# Editing a nanobody against the toxin RelE

A methionine, with its long, flexible, hydrophobic side chain, sat in the N-terminal loop of the target, the addiction module toxin RelE from an unclassified Spirochaetota. The site continued along the adjoining strand and onto nearby helices.

Target sequence: MMYHIEIENRCLKELKRLDKKILRKAVDIIENQIALDPYNAKHLTGPYKGMYSYRYGDYRIIYEIIEKRITIIVLRIGHRKNVYDGL

Starting nanobody: QVQLVESGGGLVQAGGSLRLSCAASGFTFSSKTMHWYRQAPGKEREWVAAILPDGSNTHYADSVKGRFTISRDNAKNTVYLQMNSLKPEDTAVYYCNVSILGEDGRSYNYWGQGTQVTVSA

Modelled complex:
């Protein structure tokens, strides 16, 4: 099943600040991995319960799955050391 | 401008075969997952198959697994659907589809005009 993608404004800003190679890989992952198979990622726990973390290199993509409307909300992208700050 | 043009539909008897094609333009074809959908009269459009950009990963709806094969030729910007062992239940308009992430952070679906497949008993 193909999920619709919506990227939150904060995450759009984070994407724009990424190096070109990291950005291209992030877009590829969102379009071709997450949108097609969103449950194939780490399901977060504790205060982040209900969110997912997709890992590539030192970077993480944090998102939610809204099953009612078959939509992925991409919340954050950033370095693993920082991406949970203010989440 | 994204364009998707399906062809290869027709009338075939149950047990027969057809090969659909979809010619794509207006986007970087080799970087996008391509899909086939179908819609029977009075029913919602349903997903049939997907093929990832490099052609090595394919996915199928349970109703077509083992009978249908999706493939792509990135040099020709074309995606194919080989349909074997056709059943009357496969009768539908078949659509090529691509979903592209816009700069606004939302994905947009693009569809071809469709090609009719009719399978007679």
């Amino acid at each position: 099943m193909m999920y619709h993608i919506e990227i939150e404004n904060r995450c759009l800003k984070e994407l724009k600040r990424l190096d070109k190679k990291i950005l291209r890989k992030a877009v590829d992952i969102i379009e071709n991995q997450i949108a097609l198979d969103p449950y194939n990622a780490k399901h977060l726990t504790g205060p982040y319960k209900g969110m997912y973390s997709y890992r590539y290199g030192d970077y993480r993509i944090i998102y939610e799955i809204i099953e009612k409307r078959i939509t992925i909300i991409v919340l954050r992208i950033g370095h693993r050391k920082n991406v949970y700050d203010g989440l | 401008q994204v364009q998707l043009v399906e062809s290869g539909g027709g009338l075939v008897q149950a047990g027969g075969s057809l090969r659909l094609s979809c010619a794509a333009s207006g986007f970087t074809f080799s970087s996008k997952t391509m899909h086939w959908y179908r819609q029977a009269p009075g029913k919602e459009r349903e997903w049939v198959a997907a093929i990832l950009p490099d052609g090595s990963n394919t996915h199928y709806a349970d109703s077509v697994k083992g009978r249908f094969t999706i493939s792509r030729d990135n040099a020709k910007n074309t995606v194919y659907l080989q349909m074997n062992s056709l059943k009357p239940e496969d009768t539908a308009v078949y659509y090529c589809n691509v979903s592209i992430l816009g700069e606004d952070g939302r994905s947009y679906n693009y569809w071809g005009q469709g090609t009719q497949v009719t399978v007679s008993a």

All structures and effects on binding here were judgments from computed models, not measurements. Numbering runs sequentially along each chain, not by an antibody scheme. Every edit was made in the binder, and each candidate was compared with the template, the best design up to that point.

## Candidate 1

S to E at position 31, L to D at 101 and D to E at 104 gave a far worse prediction than the starting template, with no reliable pose. The binder's L101, in CDR3, had nestled against target I5, I7 and E31. Aspartate probably suited neither the hydrophobic isoleucines nor the negative glutamate.

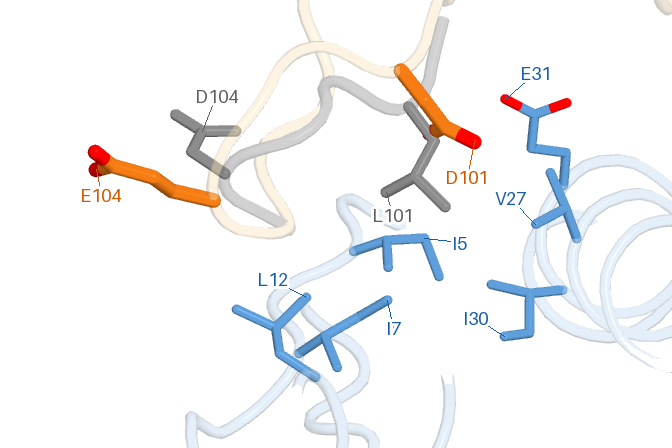
L to D at 101 and D to E at 104, overlaid on the template pose near target I5, I7 and E31, with old side chains gray, new ones orange and target residues blue. Here and below, any dashes link polar atoms that lie close in one sampled model; the text goes by what most predictions agree on, which may be fewer bonds.

## Candidate 2

Carrying P to T at position 53 and L to R at 101, the binder was predicted to underperform the template badly, and could not be placed with confidence. Its CDR2 proline had rested on target N32. Arginine might have paired with target E31, but also brought charge to the isoleucines.

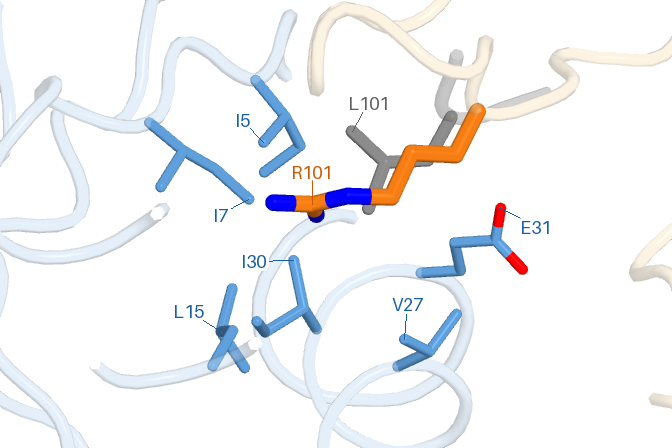
L to R at 101, overlaid on the template pose near target I5, I7 and E31.

## Candidate 3

K to L at position 32, E to F at 103 and G to D at 105 made a much looser predicted binder, its pose uncertain. Leucine could not replace the CDR1 lysine's salt bridge to target E31. Aspartate may also have strained CDR3 where glycine had hydrogen-bonded to the backbone of target I7.

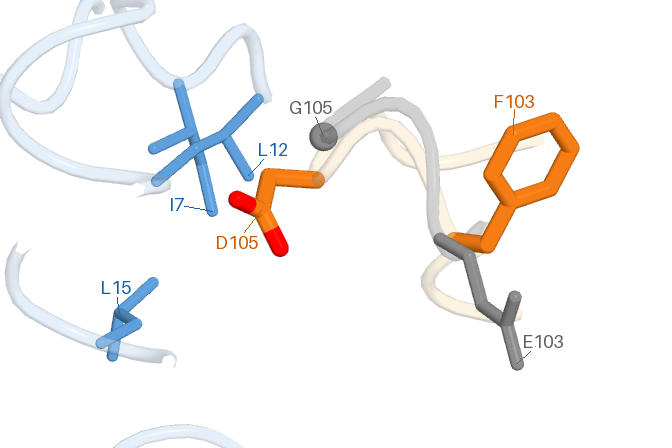
G to D at 105 and E to F at 103, overlaid on the template pose near target I7 and L12.

## Candidate 4

H to Y at position 35, S to F at 99 and R to V at 106 came out far worse in the prediction, without a dependable pose. Binder H35 and S99 had both touched target M2, where aromatic replacements may have been too bulky. Valine also removed the charge that paired with target E6.

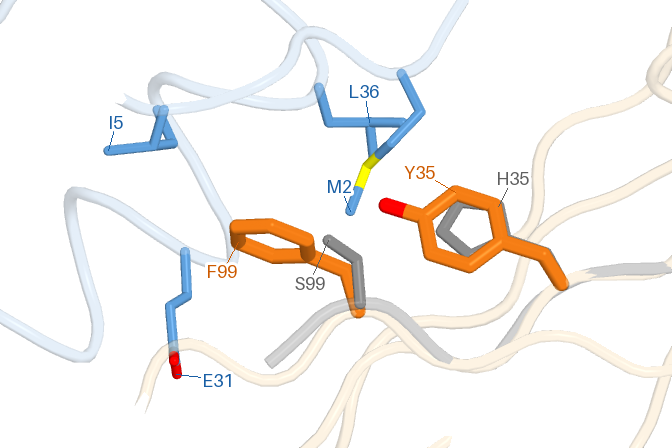
S to F at 99 and H to Y at 35, overlaid on the template pose near target M2.

## Candidate 5

With L to I at positions 52 and 101 and S to L at 107, the binder was predicted to fall far short, and its placement was unresolved. Binder S107 had hydrogen-bonded to the backbone of target I5 through both its main chain and its hydroxyl. Leucine has no such hydroxyl.

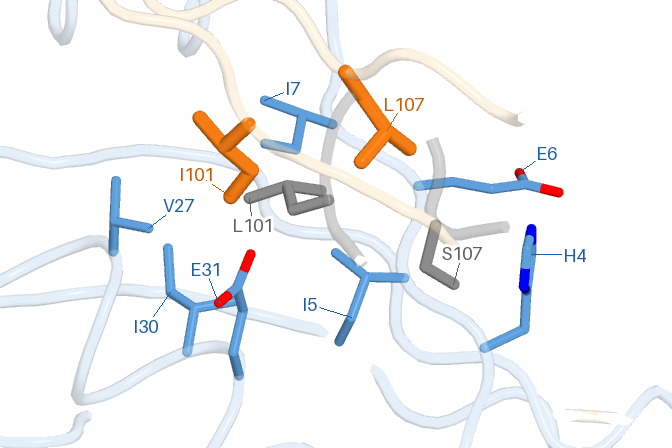
L to I at 101 and S to L at 107 near target I5, I7 and E31.

## Candidate 6

L to F at position 101 and R to K at 106 greatly loosened predicted binding, leaving no trustworthy pose. Both edits kept the general chemistry, so shape may have mattered: a rigid ring beside target I5 and I7, or a shorter reach toward target E6.

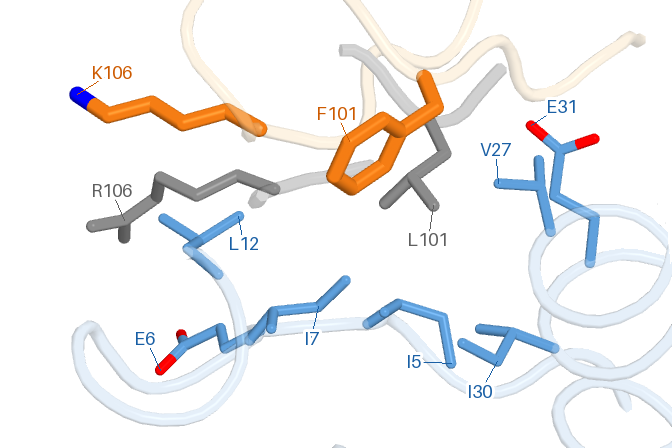
L to F at 101 and R to K at 106, overlaid on the template pose near target I5, E6 and I7.

## Candidate 7

L to I at position 101 and R to N at 106 yielded a far worse prediction and no settled pose. Neutral asparagine could not form a salt bridge with target E6. Isoleucine branches closer to the backbone than leucine and perhaps fitted the hydrophobic patch poorly.

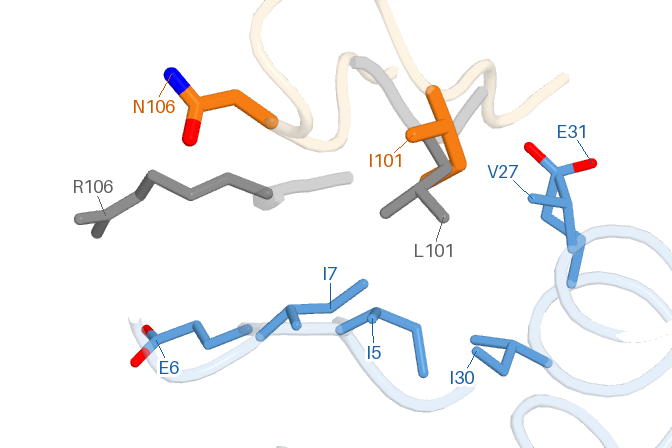
L to I at 101 and R to N at 106, overlaid on the template pose near target I5, E6 and I7.

## Candidate 8

The binder bearing L to M at position 101 and D to Y at 104 was predicted to trail the template widely, with no convincing placement. Binder D104 had only grazed target L12, and methionine preserved hydrophobicity at 101, so the old contacts offered no clear explanation.

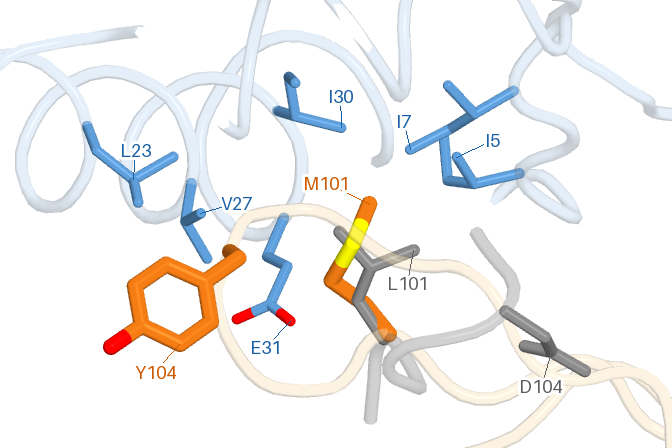
L to M at 101 and D to Y at 104 near target I5, I7 and V27.

## Candidate 9

H to L at position 35 and S to L at 99 made a much tighter predicted binder. Both positions, in CDR1 and CDR3, still touched target M2, and binder T33 now joined them. Replacing polar groups with leucines probably gave the methionine a better hydrophobic cradle, though neither edit was tested alone. This became the template.

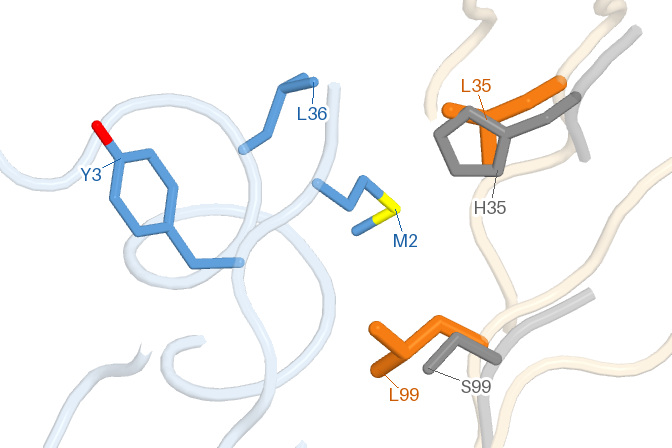
S to L at 99 and H to L at 35 near target M2, Y3 and L36.

## Candidate 10

L to F at position 35, P to L at 53 and I to Y at 100 were predicted to be far worse than the new template, and the pose became doubtful. Phenylalanine may have crowded target M2. The proline against target N32 was also gone, while position 100 had only brushed target E31.

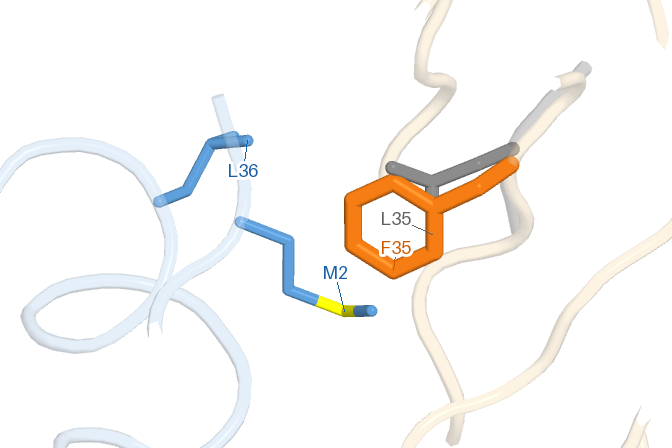
L to F at 35 near target M2 and L36.

## Candidate 11

Carrying S to E at position 31, L to I at 52 and N to A at 109, the binder was predicted to outperform the template. Binder position 31 kept its backbone hydrogen bond to target N32. Position 52 still skimmed target N32 and L36, though no longer Q33, and 109 stayed marginal beside target H4. These contacts did not explain the gain. All three edits were carried forward.

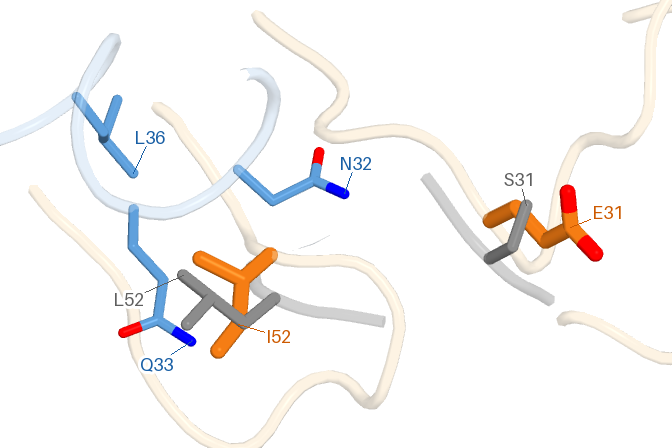
S to E at 31 and L to I at 52 near target N32, Q33 and L36.

## Candidate 12

L to Y at position 99 and G to L at 105 made a far looser predicted binder. Tyrosine still met target M2 and H4. The new leucine reached target L12 and L15, but glycine's backbone bond to target I7 vanished. Binder L101 traded target I7 for V27, and binder T33 and R106 lost packing against target M2 and E6, respectively. New hydrophobic contact apparently could not compensate.

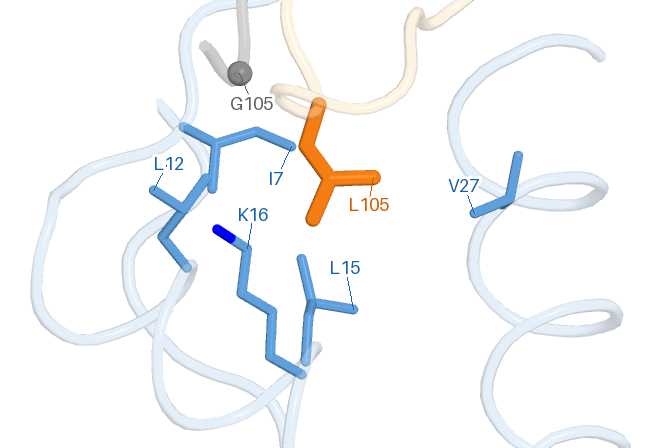
G to L at 105 near target I7, L12 and L15.

## Candidate 13

T to S at position 33 and S to K at 107 produced a far worse prediction, with no credible pose. Binder T33 had hydrogen-bonded to target N32 while touching M2 and L36, and serine lacks its methyl group. Lysine removed the small hydroxyl side chain that bonded to target I5.

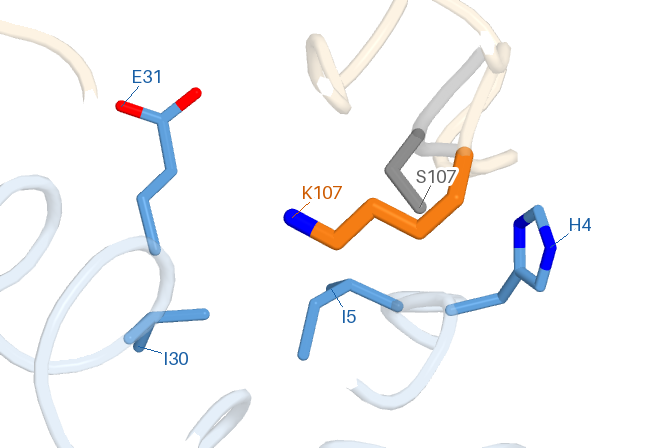
S to K at 107, overlaid on the template pose near target H4 and I5.

## Candidate 14

With K to Y at position 32 and I to L at 52, the binder was predicted to underperform by a wide margin. Tyrosine only grazed target E31, giving up the salt bridge, while position 52 remained peripheral. The pose shifted, breaking binder E31's bond to target N32 and binder R106's pairing with target E6. The lysine may have anchored the orientation.

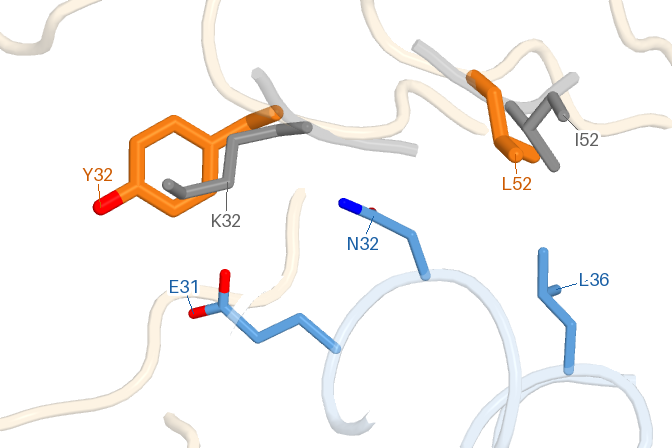
K to Y at 32 and I to L at 52 near target E31, N32 and L36.

## Candidate 15

T to M at position 33 and A to I at 50 sharply loosened predicted binding and left the pose undetermined. Methionine lacked threonine's hydroxyl for target N32. Both replacements added bulk near target L36, perhaps more than would fit.

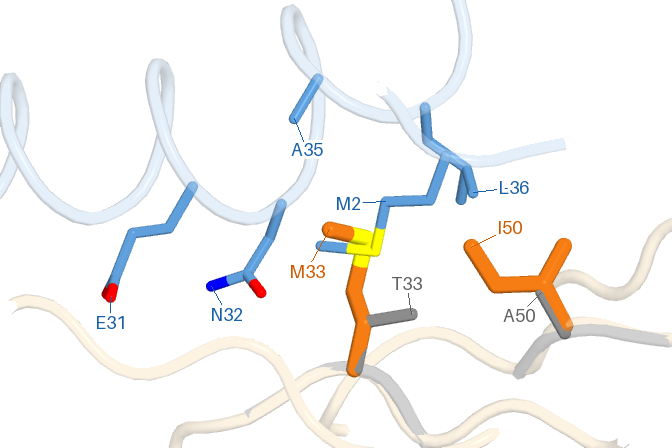
T to M at 33 and A to I at 50, overlaid on the template pose near target M2, N32 and L36.

## Candidate 16

K to T at position 32, L to W at 99 and D to E at 104 gave a worse prediction. Threonine lost the salt bridge to target E31, and position 104 stayed peripheral. Tryptophan kept contact with target M2 and H4, and binder A50 gained target L36. However, binder T33 lost M2, as it had with tyrosine at 99, suggesting that large rings disturbed the cradle.

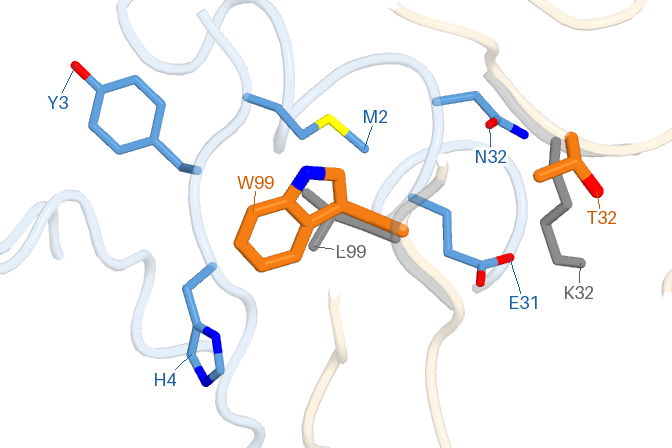
L to W at 99 and K to T at 32 near target M2, H4 and E31.

## Candidate 17

The binder bearing L to G at position 35, L to I at 101 and R to N at 106 was predicted to fall far behind. Glycine scarcely reached target M2, which gained binder W47 and A50 but lost T33. Isoleucine lost target I7 and the backbone bond to target E31, and asparagine lost the salt bridge to target E6. Binder E31's bond to target N32 also disappeared.

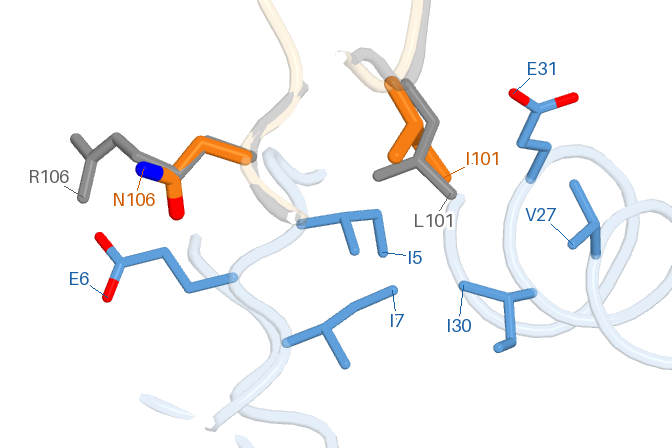
L to I at 101 and R to N at 106 near target I5, E6, I7 and E31.

## Candidate 18

L to I at position 101, D to I at 104 and A to P at 109 made a much looser predicted binder. Position 104 stayed marginal, proline made no steady contact, and binder K32 packed less against target E31. Isoleucine at 101 again lost target I7 and the bond to target E31, suggesting that leucine's shape mattered.

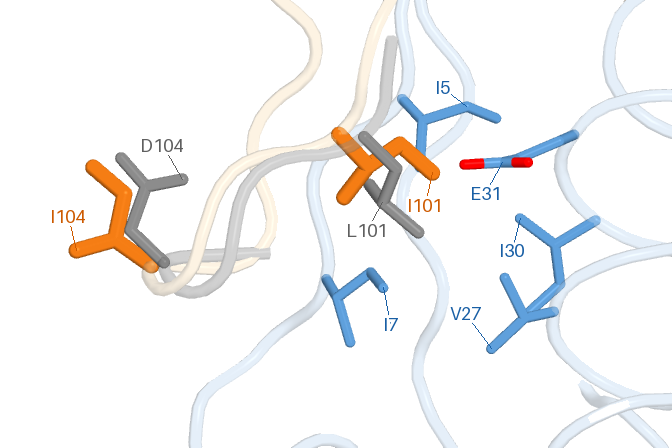
L to I at 101 and D to I at 104 near target I5, I7 and E31.

## Candidate 19

E to R at position 31, P to W at 53 and G to R at 105 were predicted to be far worse, with no firm pose. Large side chains replaced the compact proline against target N32 and the glycine bonded to target I7. Crowding was plausible, though the charge reversal at 31 could also have contributed.

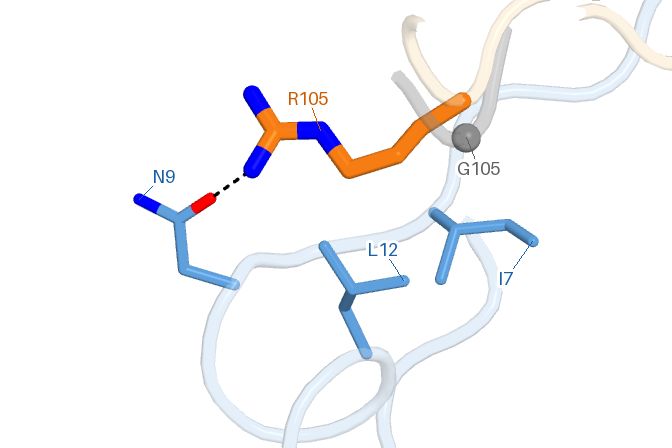
G to R at 105 near target I7, N9 and L12.

## What the target wants

Candidate 11 was the best design, predicted to bind far better than the start through a confidently modelled interface. It combined the leucines at 35 and 99 with E31, I52 and A109.

Final sequence: QVQLVESGGGLVQAGGSLRLSCAASGFTFSEKTMLWYRQAPGKEREWVAAIIPDGSNTHYADSVKGRFTISRDNAKNTVYLQMNSLKPEDTAVYYCNVLILGEDGRSYAYWGQGTQVTVSA

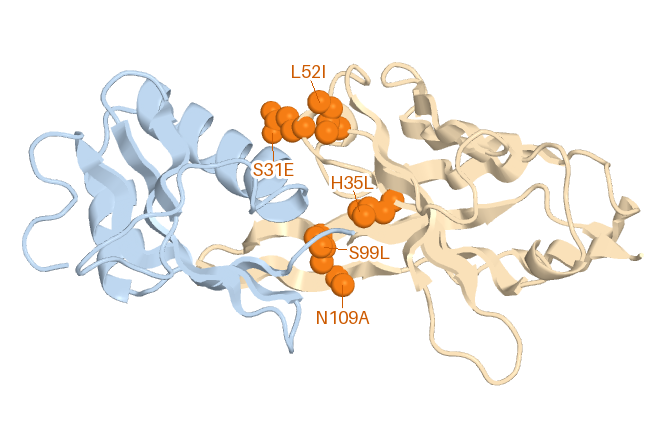
The final complex, with the target pale blue, the binder pale orange and side chains that differ from the start as orange spheres.

Edits always came in groups, so preferences at single positions remained inferences. The predictions favored medium-sized aliphatic side chains around target M2, namely leucines at binder positions 35 and 99, supported by T33. They also favored leucine at 101 against target I5, I7 and E31, since every candidate that replaced it fared worse.

Around these hydrophobic contacts, the models favored binder K32 and R106 for salt bridges to target E31 and E6, and binder T33 and P53 against target N32. Small residues, binder G105 and S107, suited hydrogen bonding along the target's strand at I7 and I5. The predictions argued against aromatic rings beside target M2, charge at binder position 101, bulk at 105 or 107, and giving up either salt bridge.